# Fitting a minibinder to a PqqD family protein

How does a small helical protein grip a surface where greasy side chains lie among charged groups and exposed backbone? Covering hydrocarbon is favorable, but any polar group stripped of water needs a new partner. This site, built from strands, loops and helices, belongs to an HPr-rel-A system PqqD family protein from Sphingobium.

Target sequence: MTAERRYHQDSNAALCVLEDITLLYHRSSGQTHMVISPVPEILDALGEDDSPVTAAQVHARLERRYDLGEPEQAIAEIEAHLAGLTALGVVRRA

Starting binder, 94 residues: SLKNYNGLDVDGQMSVKEVSEPVHRIFDIAEKDAKEGELSFKNFAIILVVVEGKVFPKFRRERKKMTKEDKRLSKELRKRYKKFRKKVFKILNQ

This is the structural model for those sequences.
Amino acid sequence: MTAERRYHQDSNAALCVLEDITLLYHRSSGQTHMVISPVPEILDALGEDDSPVTAAQVHARLERRYDLGEPEQAIAEIEAHLAGLTALGVVRRA
Amino acid sequence: SLKNYNGLDVDGQMSVKEVSEPVHRIFDIAEKDAKEGELSFKNFAIILVVVEGKVFPKFRRERKKMTKEDKRLSKELRKRYKKFRKKVFKILNQ
Repeated sequence: MTAERRYHQDSNAALCVLEDITLLYHRSSGQTHMVISPVPEILDALGEDDSPVTAAQVHARLERRYDLGEPEQAIAEIEAHLAGLTALGVVRRA
Repeated sequence: SLKNYNGLDVDGQMSVKEVSEPVHRIFDIAEKDAKEGELSFKNFAIILVVVEGKVFPKFRRERKKMTKEDKRLSKELRKRYKKFRKKVFKILNQ
């Protein structure tokens, strides 16, 4: 039985956006990361509200502003990014 | 598809040149954003934390391994940083 994963932004991560460079500062660990698109856009979509969301819901939020191509492929790519961000401690699974 | 999640202090394997180049670019972008009224004090503080808390300590830890070129690049970055800090702080306090 498969449960759909939900994600939300970790409150201990601070973002500094400088054009195509984004600095991620994780306060509790002191780690920093530099990230490029589509990660800053995904994080912005996660932060639209406090509710945990699925990759499909992130896709729906991003589709309002960007042409993401084939929906199934775009959602899978978003899921891969969310998994990577979770491993870094910037995003949390609900 | 984006795949580069580079931490300035997490990887530990970036050369002095590889760190210095994006940091100089960060200063250029942040100065431009500050002049346009689009750089927050919070974002300025994050940049300072990254440089003083991660970049320069990394250079100090690795001083024994640094070539003459590395030492020159680190000195130029520190000089640029001092000018950056003074300029942006003045703009934000207008």

All structures and outcomes here are computed, not measured. Each candidate is made from the running best and compared with it, and changes are always to the binder.

## I46->Y

Problem: Is there room for tyrosine in the third helix?

Solution: I46->Y is expected to hurt. The isoleucine rests on the target's C16 and L23, whereas the tyrosine candidate finds no reliable pose. The ring may be too bulky here.

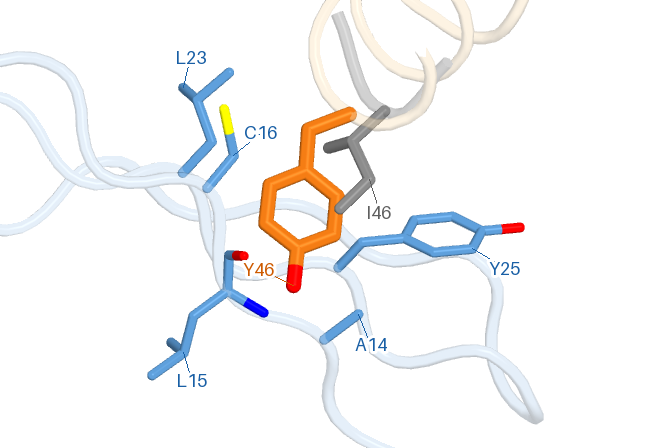
I46->Y laid onto the earlier pose near the target's C16, L23 and Y25, with the old side chain gray, the new one orange and target residues blue. In every panel, a dashed line is a polar contact in that particular model; only those that persist from model to model count as bonds in the text.

## D33->R

Problem: What does reversing a charge in the second helix do?

Solution: D33->R is expected to help, and it is carried forward. Aspartate only grazes the target's L18, while arginine lies against it and hydrogen-bonds to the V17 backbone. The binder's K32 loses its salt bridge to the target's E19, but a long, positive side chain plausibly suits this acidic neighborhood.

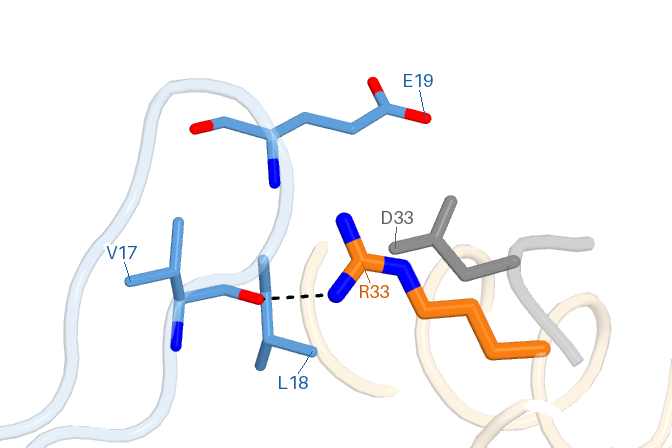
D33->R with the target's V17, L18 and E19.

## L8->M

Problem: How does methionine fare in the N-terminal loop?

Solution: L8->M should make little difference. Both residues touch the target's M34 and share a backbone hydrogen bond with it. Methionine also reaches I36, to no evident benefit.

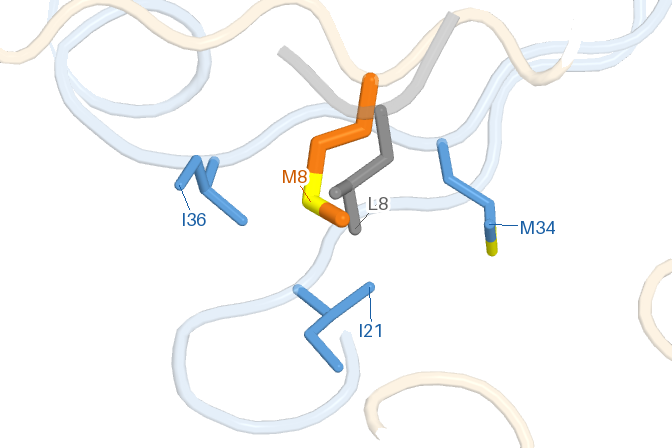
L8->M with the target's I21, M34 and I36.

## V50->F

Problem: Does an aromatic ring suit position 50 of the third helix?

Solution: V50->F is expected to help greatly and joins the running best. Valine covers the target's L23 and T32, and phenylalanine extends that coverage to M34. Its broad face probably fits this largely nonpolar patch more fully.

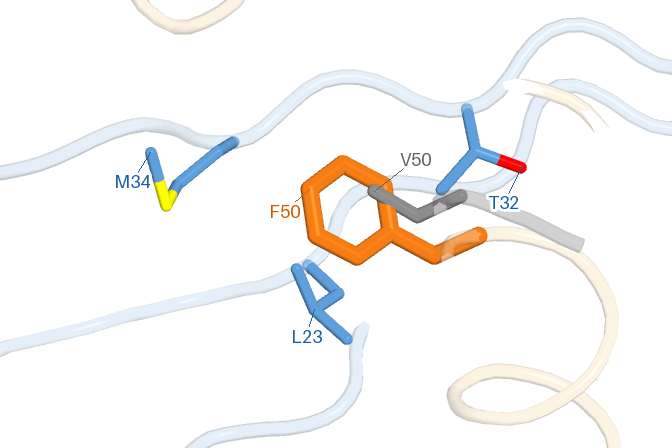
V50->F with the target's L23, T32 and M34.

## M14->Q

Problem: What if a loop methionine becomes polar?

Solution: M14->Q leaves the prediction about level. Methionine touches the target's M34 and glutamine holds no lasting contact, so this interaction appears dispensable.

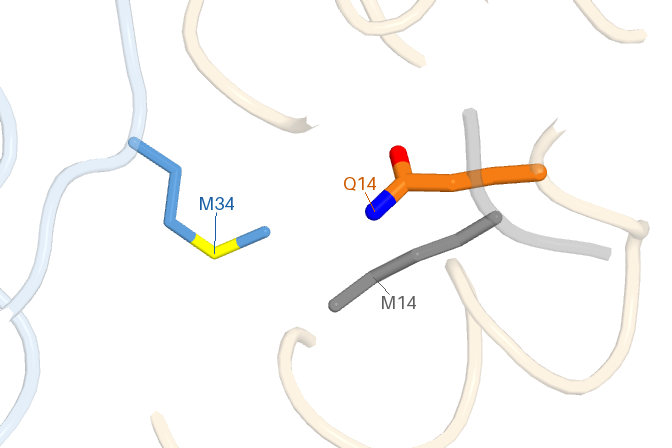
M14->Q with the target's M34.

## D11->F and F50->V

Problem: What if the ring moves from the third helix to the first?

Solution: Together, D11->F and F50->V are expected to hurt. Position 11, previously without a steady partner, reaches the target's M34, while position 50 lets go of it. The binder's V10 and V49 also pick up the target's M34 and T32, respectively. Given the earlier gain from F50, its removal is the likely cost.

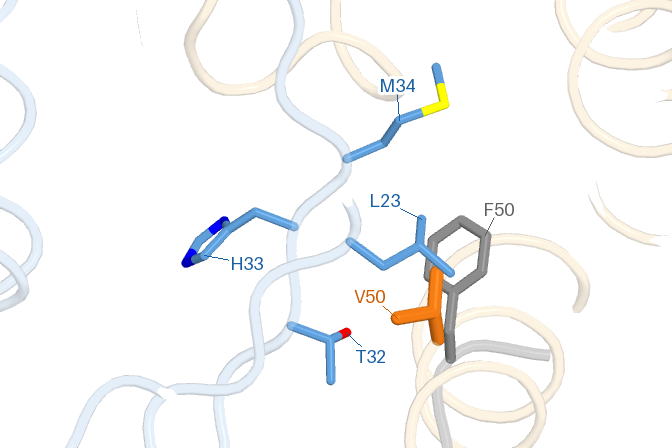
F50->V with the target's L23, T32, H33 and M34.

## F50->I

Problem: Can isoleucine stand in for phenylalanine?

Solution: F50->I is expected to hurt badly. Like valine, isoleucine keeps the target's L23 and T32 but misses M34. A new hydrogen bond from the binder's D9 to the target's H33 does not compensate. The contacts do not explain why this loss exceeds the previous one.

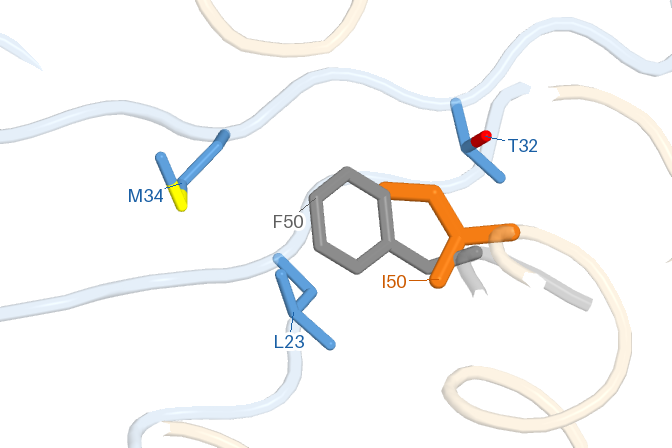
F50->I with the target's L23, T32 and M34.

## I26->F and I47->V

Problem: Can one helix gain bulk while its neighbor sheds some?

Solution: Pairing I26->F with I47->V is expected to hurt severely. The binder's I26 covers the target's L18, I21 and L23, and I47 covers C16, L18 and L23. With both replaced, no dependable pose emerges. The fit may be tight, though neither change can be blamed individually.

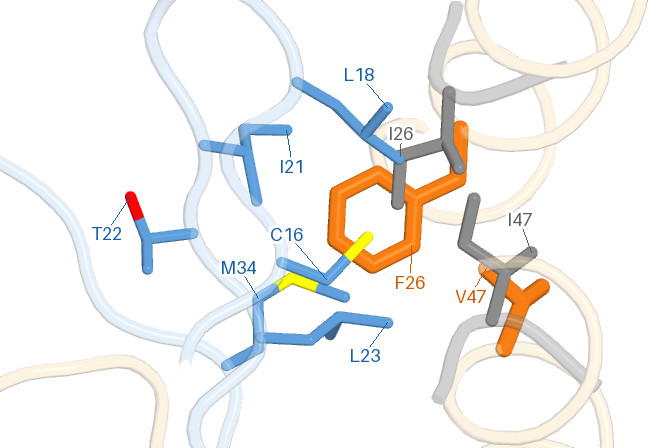
I26->F and I47->V with the target's C16, L18, I21, T22, L23 and M34.

## R25->L

Problem: What happens when leucine replaces a second-helix arginine?

Solution: R25->L is predicted to be roughly neutral. Salt bridges to the target's E19 and D20 disappear, and packing against I21 fades to a graze. Such ion pairs may barely repay the cost of shedding water.

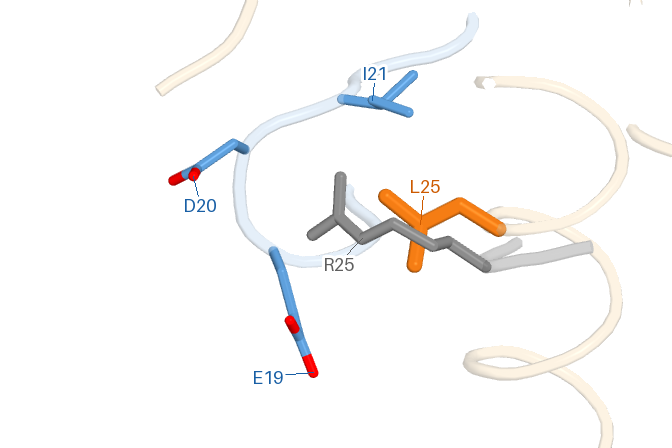
R25->L with the target's E19, D20 and I21.

## R25->Y

Problem: What about tyrosine at the same position?

Solution: With R25->Y, the prediction hardly moves. Tyrosine trades the salt bridges for a hydrogen bond to the target's D20 and leans on D20 and I21. This position seems tolerant, and arginine stays.

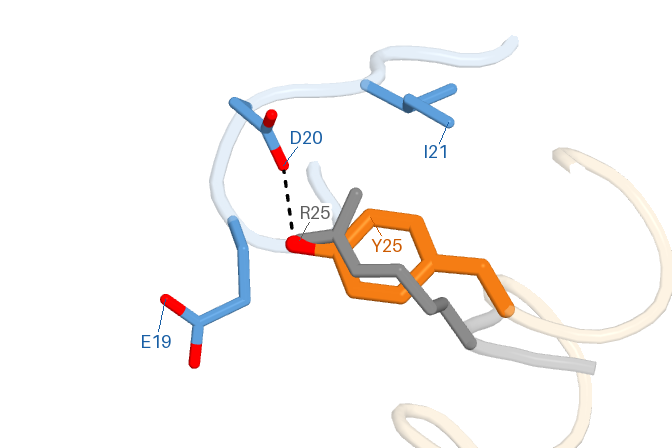
R25->Y with the target's E19, D20 and I21.

## V49->N

Problem: Does an amide belong beside the binder's F50?

Solution: V49->N is expected to help, giving a new running best. Valine merely brushes the target's Y25 and T32, whereas asparagine hydrogen-bonds to T32. A polar partner probably serves that threonine better than loose hydrocarbon contact.

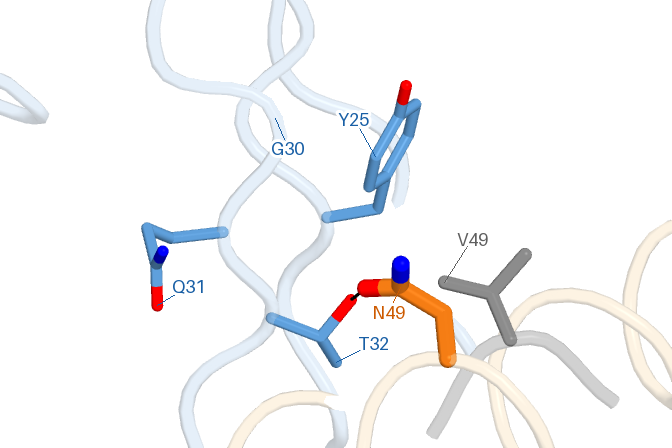
V49->N with the target's Y25, G30, Q31 and T32.

## S1->M and F50->M

Problem: How do methionines fare at the N-terminus and position 50?

Solution: The combination of S1->M and F50->M is expected to hurt. The binder's M1 settles against the target's D67, which serine only grazes, and M50 retains L23, T32 and M34. The binder's L8, V23 and I26 gain interactions with the target's M34, while I47 loses C16. Reaching M34 may not be enough without the ring's shape, although the two changes cannot be separated.

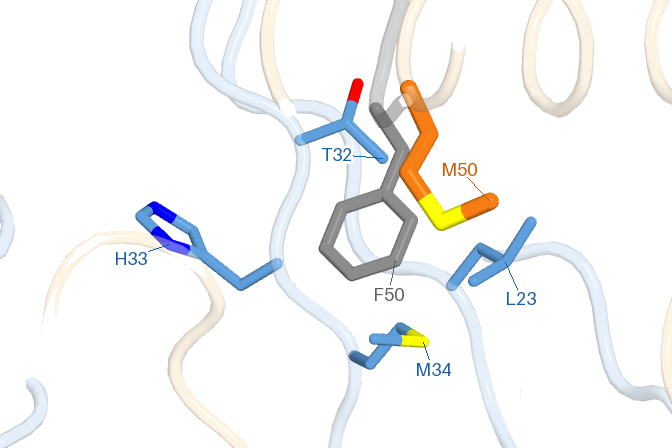
F50->M with the target's L23, T32, H33 and M34.

## K54->S

Problem: Can serine replace a third-helix lysine?

Solution: Little predicted change follows K54->S. Both residues hydrogen-bond to the backbone of the target's T32, and a bond to Q31 replaces one to H33. The exchange looks even.

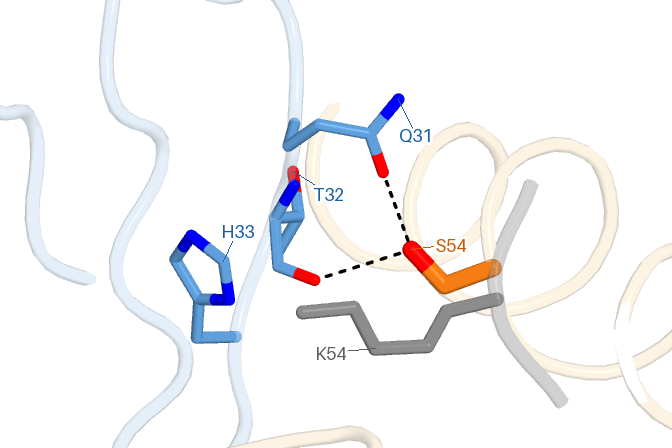
K54->S with the target's Q31, T32 and H33.

## L8->I and R33->K

Problem: What do two conservative substitutions do together?

Solution: L8->I with R33->K is expected neither to help nor to hurt. Isoleucine packs against the target's M34 and forms a backbone hydrogen bond there, where leucine now makes only glancing contact. Lysine keeps the target's L18 but loses the V17 bond. Either both effects are small or they cancel.

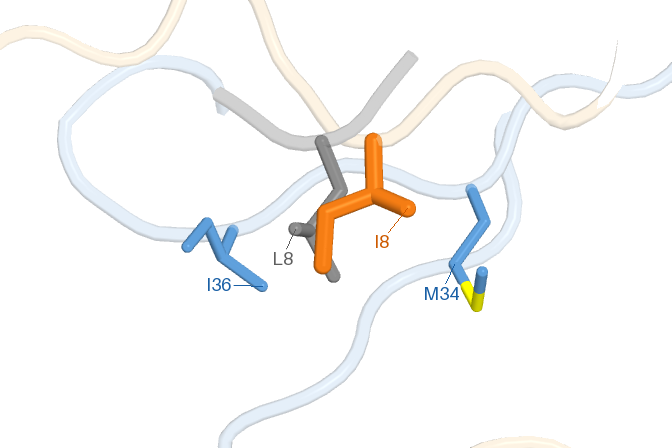
L8->I with the target's M34 and I36.

## D11->F and P22->V

Problem: What if the first two helices each gain a hydrophobic residue?

Solution: D11->F plus P22->V is expected to help, and both are kept. F11 gains the target's M34, and V22 adds I21 to proline's contact with M34. The binder's L2 also gains the target's E41 and Y66, and N4 gains E77, while R25 leaves I21. Fuller burial of the target's M34 or a resettled N-terminal loop could be responsible, and neither change earns the credit alone.

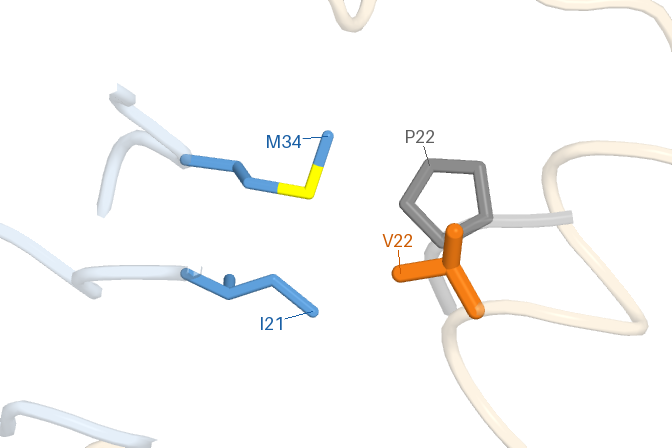
P22->V with the target's I21 and M34.

## L8->F

Problem: Can position 8 take a ring?

Solution: L8->F is expected to hurt. In the running best, leucine now sits against the target's helical residues V39, G84 and L85. Phenylalanine keeps V39 and G84 but exchanges L85 for H81 and L88. This spot may suit an aliphatic side chain better than a rigid ring.

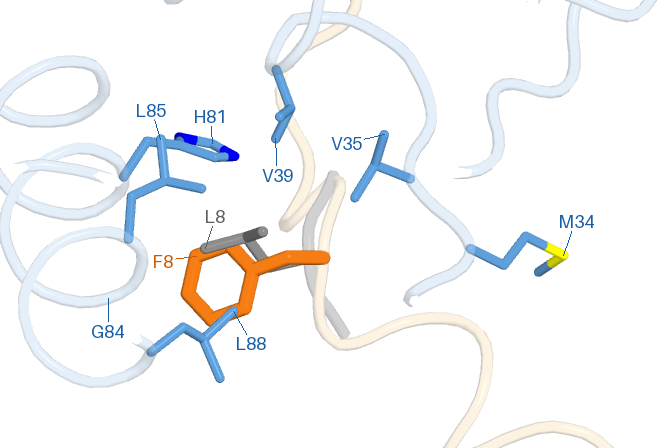
L8->F with the target's M34, V35, V39, H81, G84, L85 and L88.

## L2->K and N4->H

Problem: How does the N-terminal loop respond to lysine and histidine?

Solution: L2->K and N4->H leave the predicted standing much the same. Position 2 releases the target's P38, E41, Y66 and L68, and position 4 releases E77. The backbone of the binder's Y5 also loses its hydrogen bond to the target's H81. The contacts do not explain why so much is lost so cheaply.

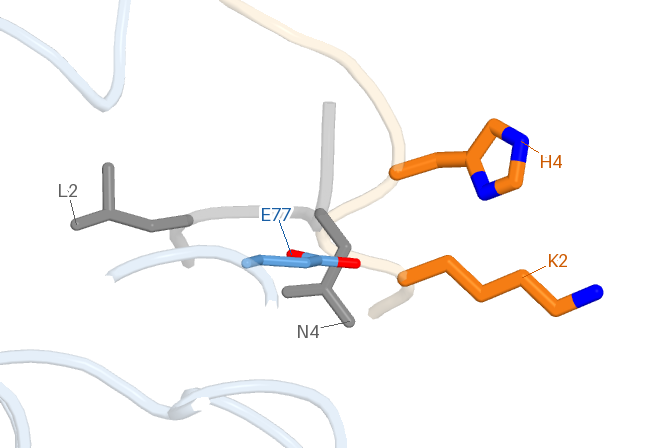
L2->K and N4->H near the target's E77, with the old binder laid onto the new pose.

## What this target wants

The overall best carries D11->F, P22->V, D33->R, V49->N and V50->F. It is predicted to be far better than the start, with a confidently modelled interface.

Final binder: SLKNYNGLDVFGQMSVKEVSEVVHRIFDIAEKRAKEGELSFKNFAIILNFVEGKVFPKFRRERKKMTKEDKRLSKELRKRYKKFRKKVFKILNQ

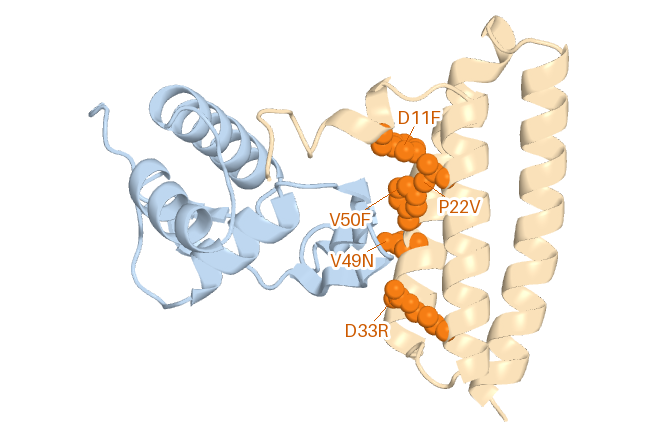
The final complex, with the target pale blue, the binder pale orange and side chains that differ from the start as orange spheres.

The predictions favor a hydrophobic core over the target's C16, L18, I21, L23 and M34. Binder position 50 does best with phenylalanine, supported by isoleucines at 26, 46 and 47, and by F11 and V22 as a pair. Around that core, they favor a long, positive side chain at 33, near the target's V17 and L18, and a hydrogen-bonding amide at 49, facing T32. Position 8 prefers to stay aliphatic, while 2, 4, 14, 25 and 54 tolerate the substitutions tried.

The predictions argue against the rings tried at binder positions 8 and 46, against I26->F combined with I47->V, and against giving up the ring at 50.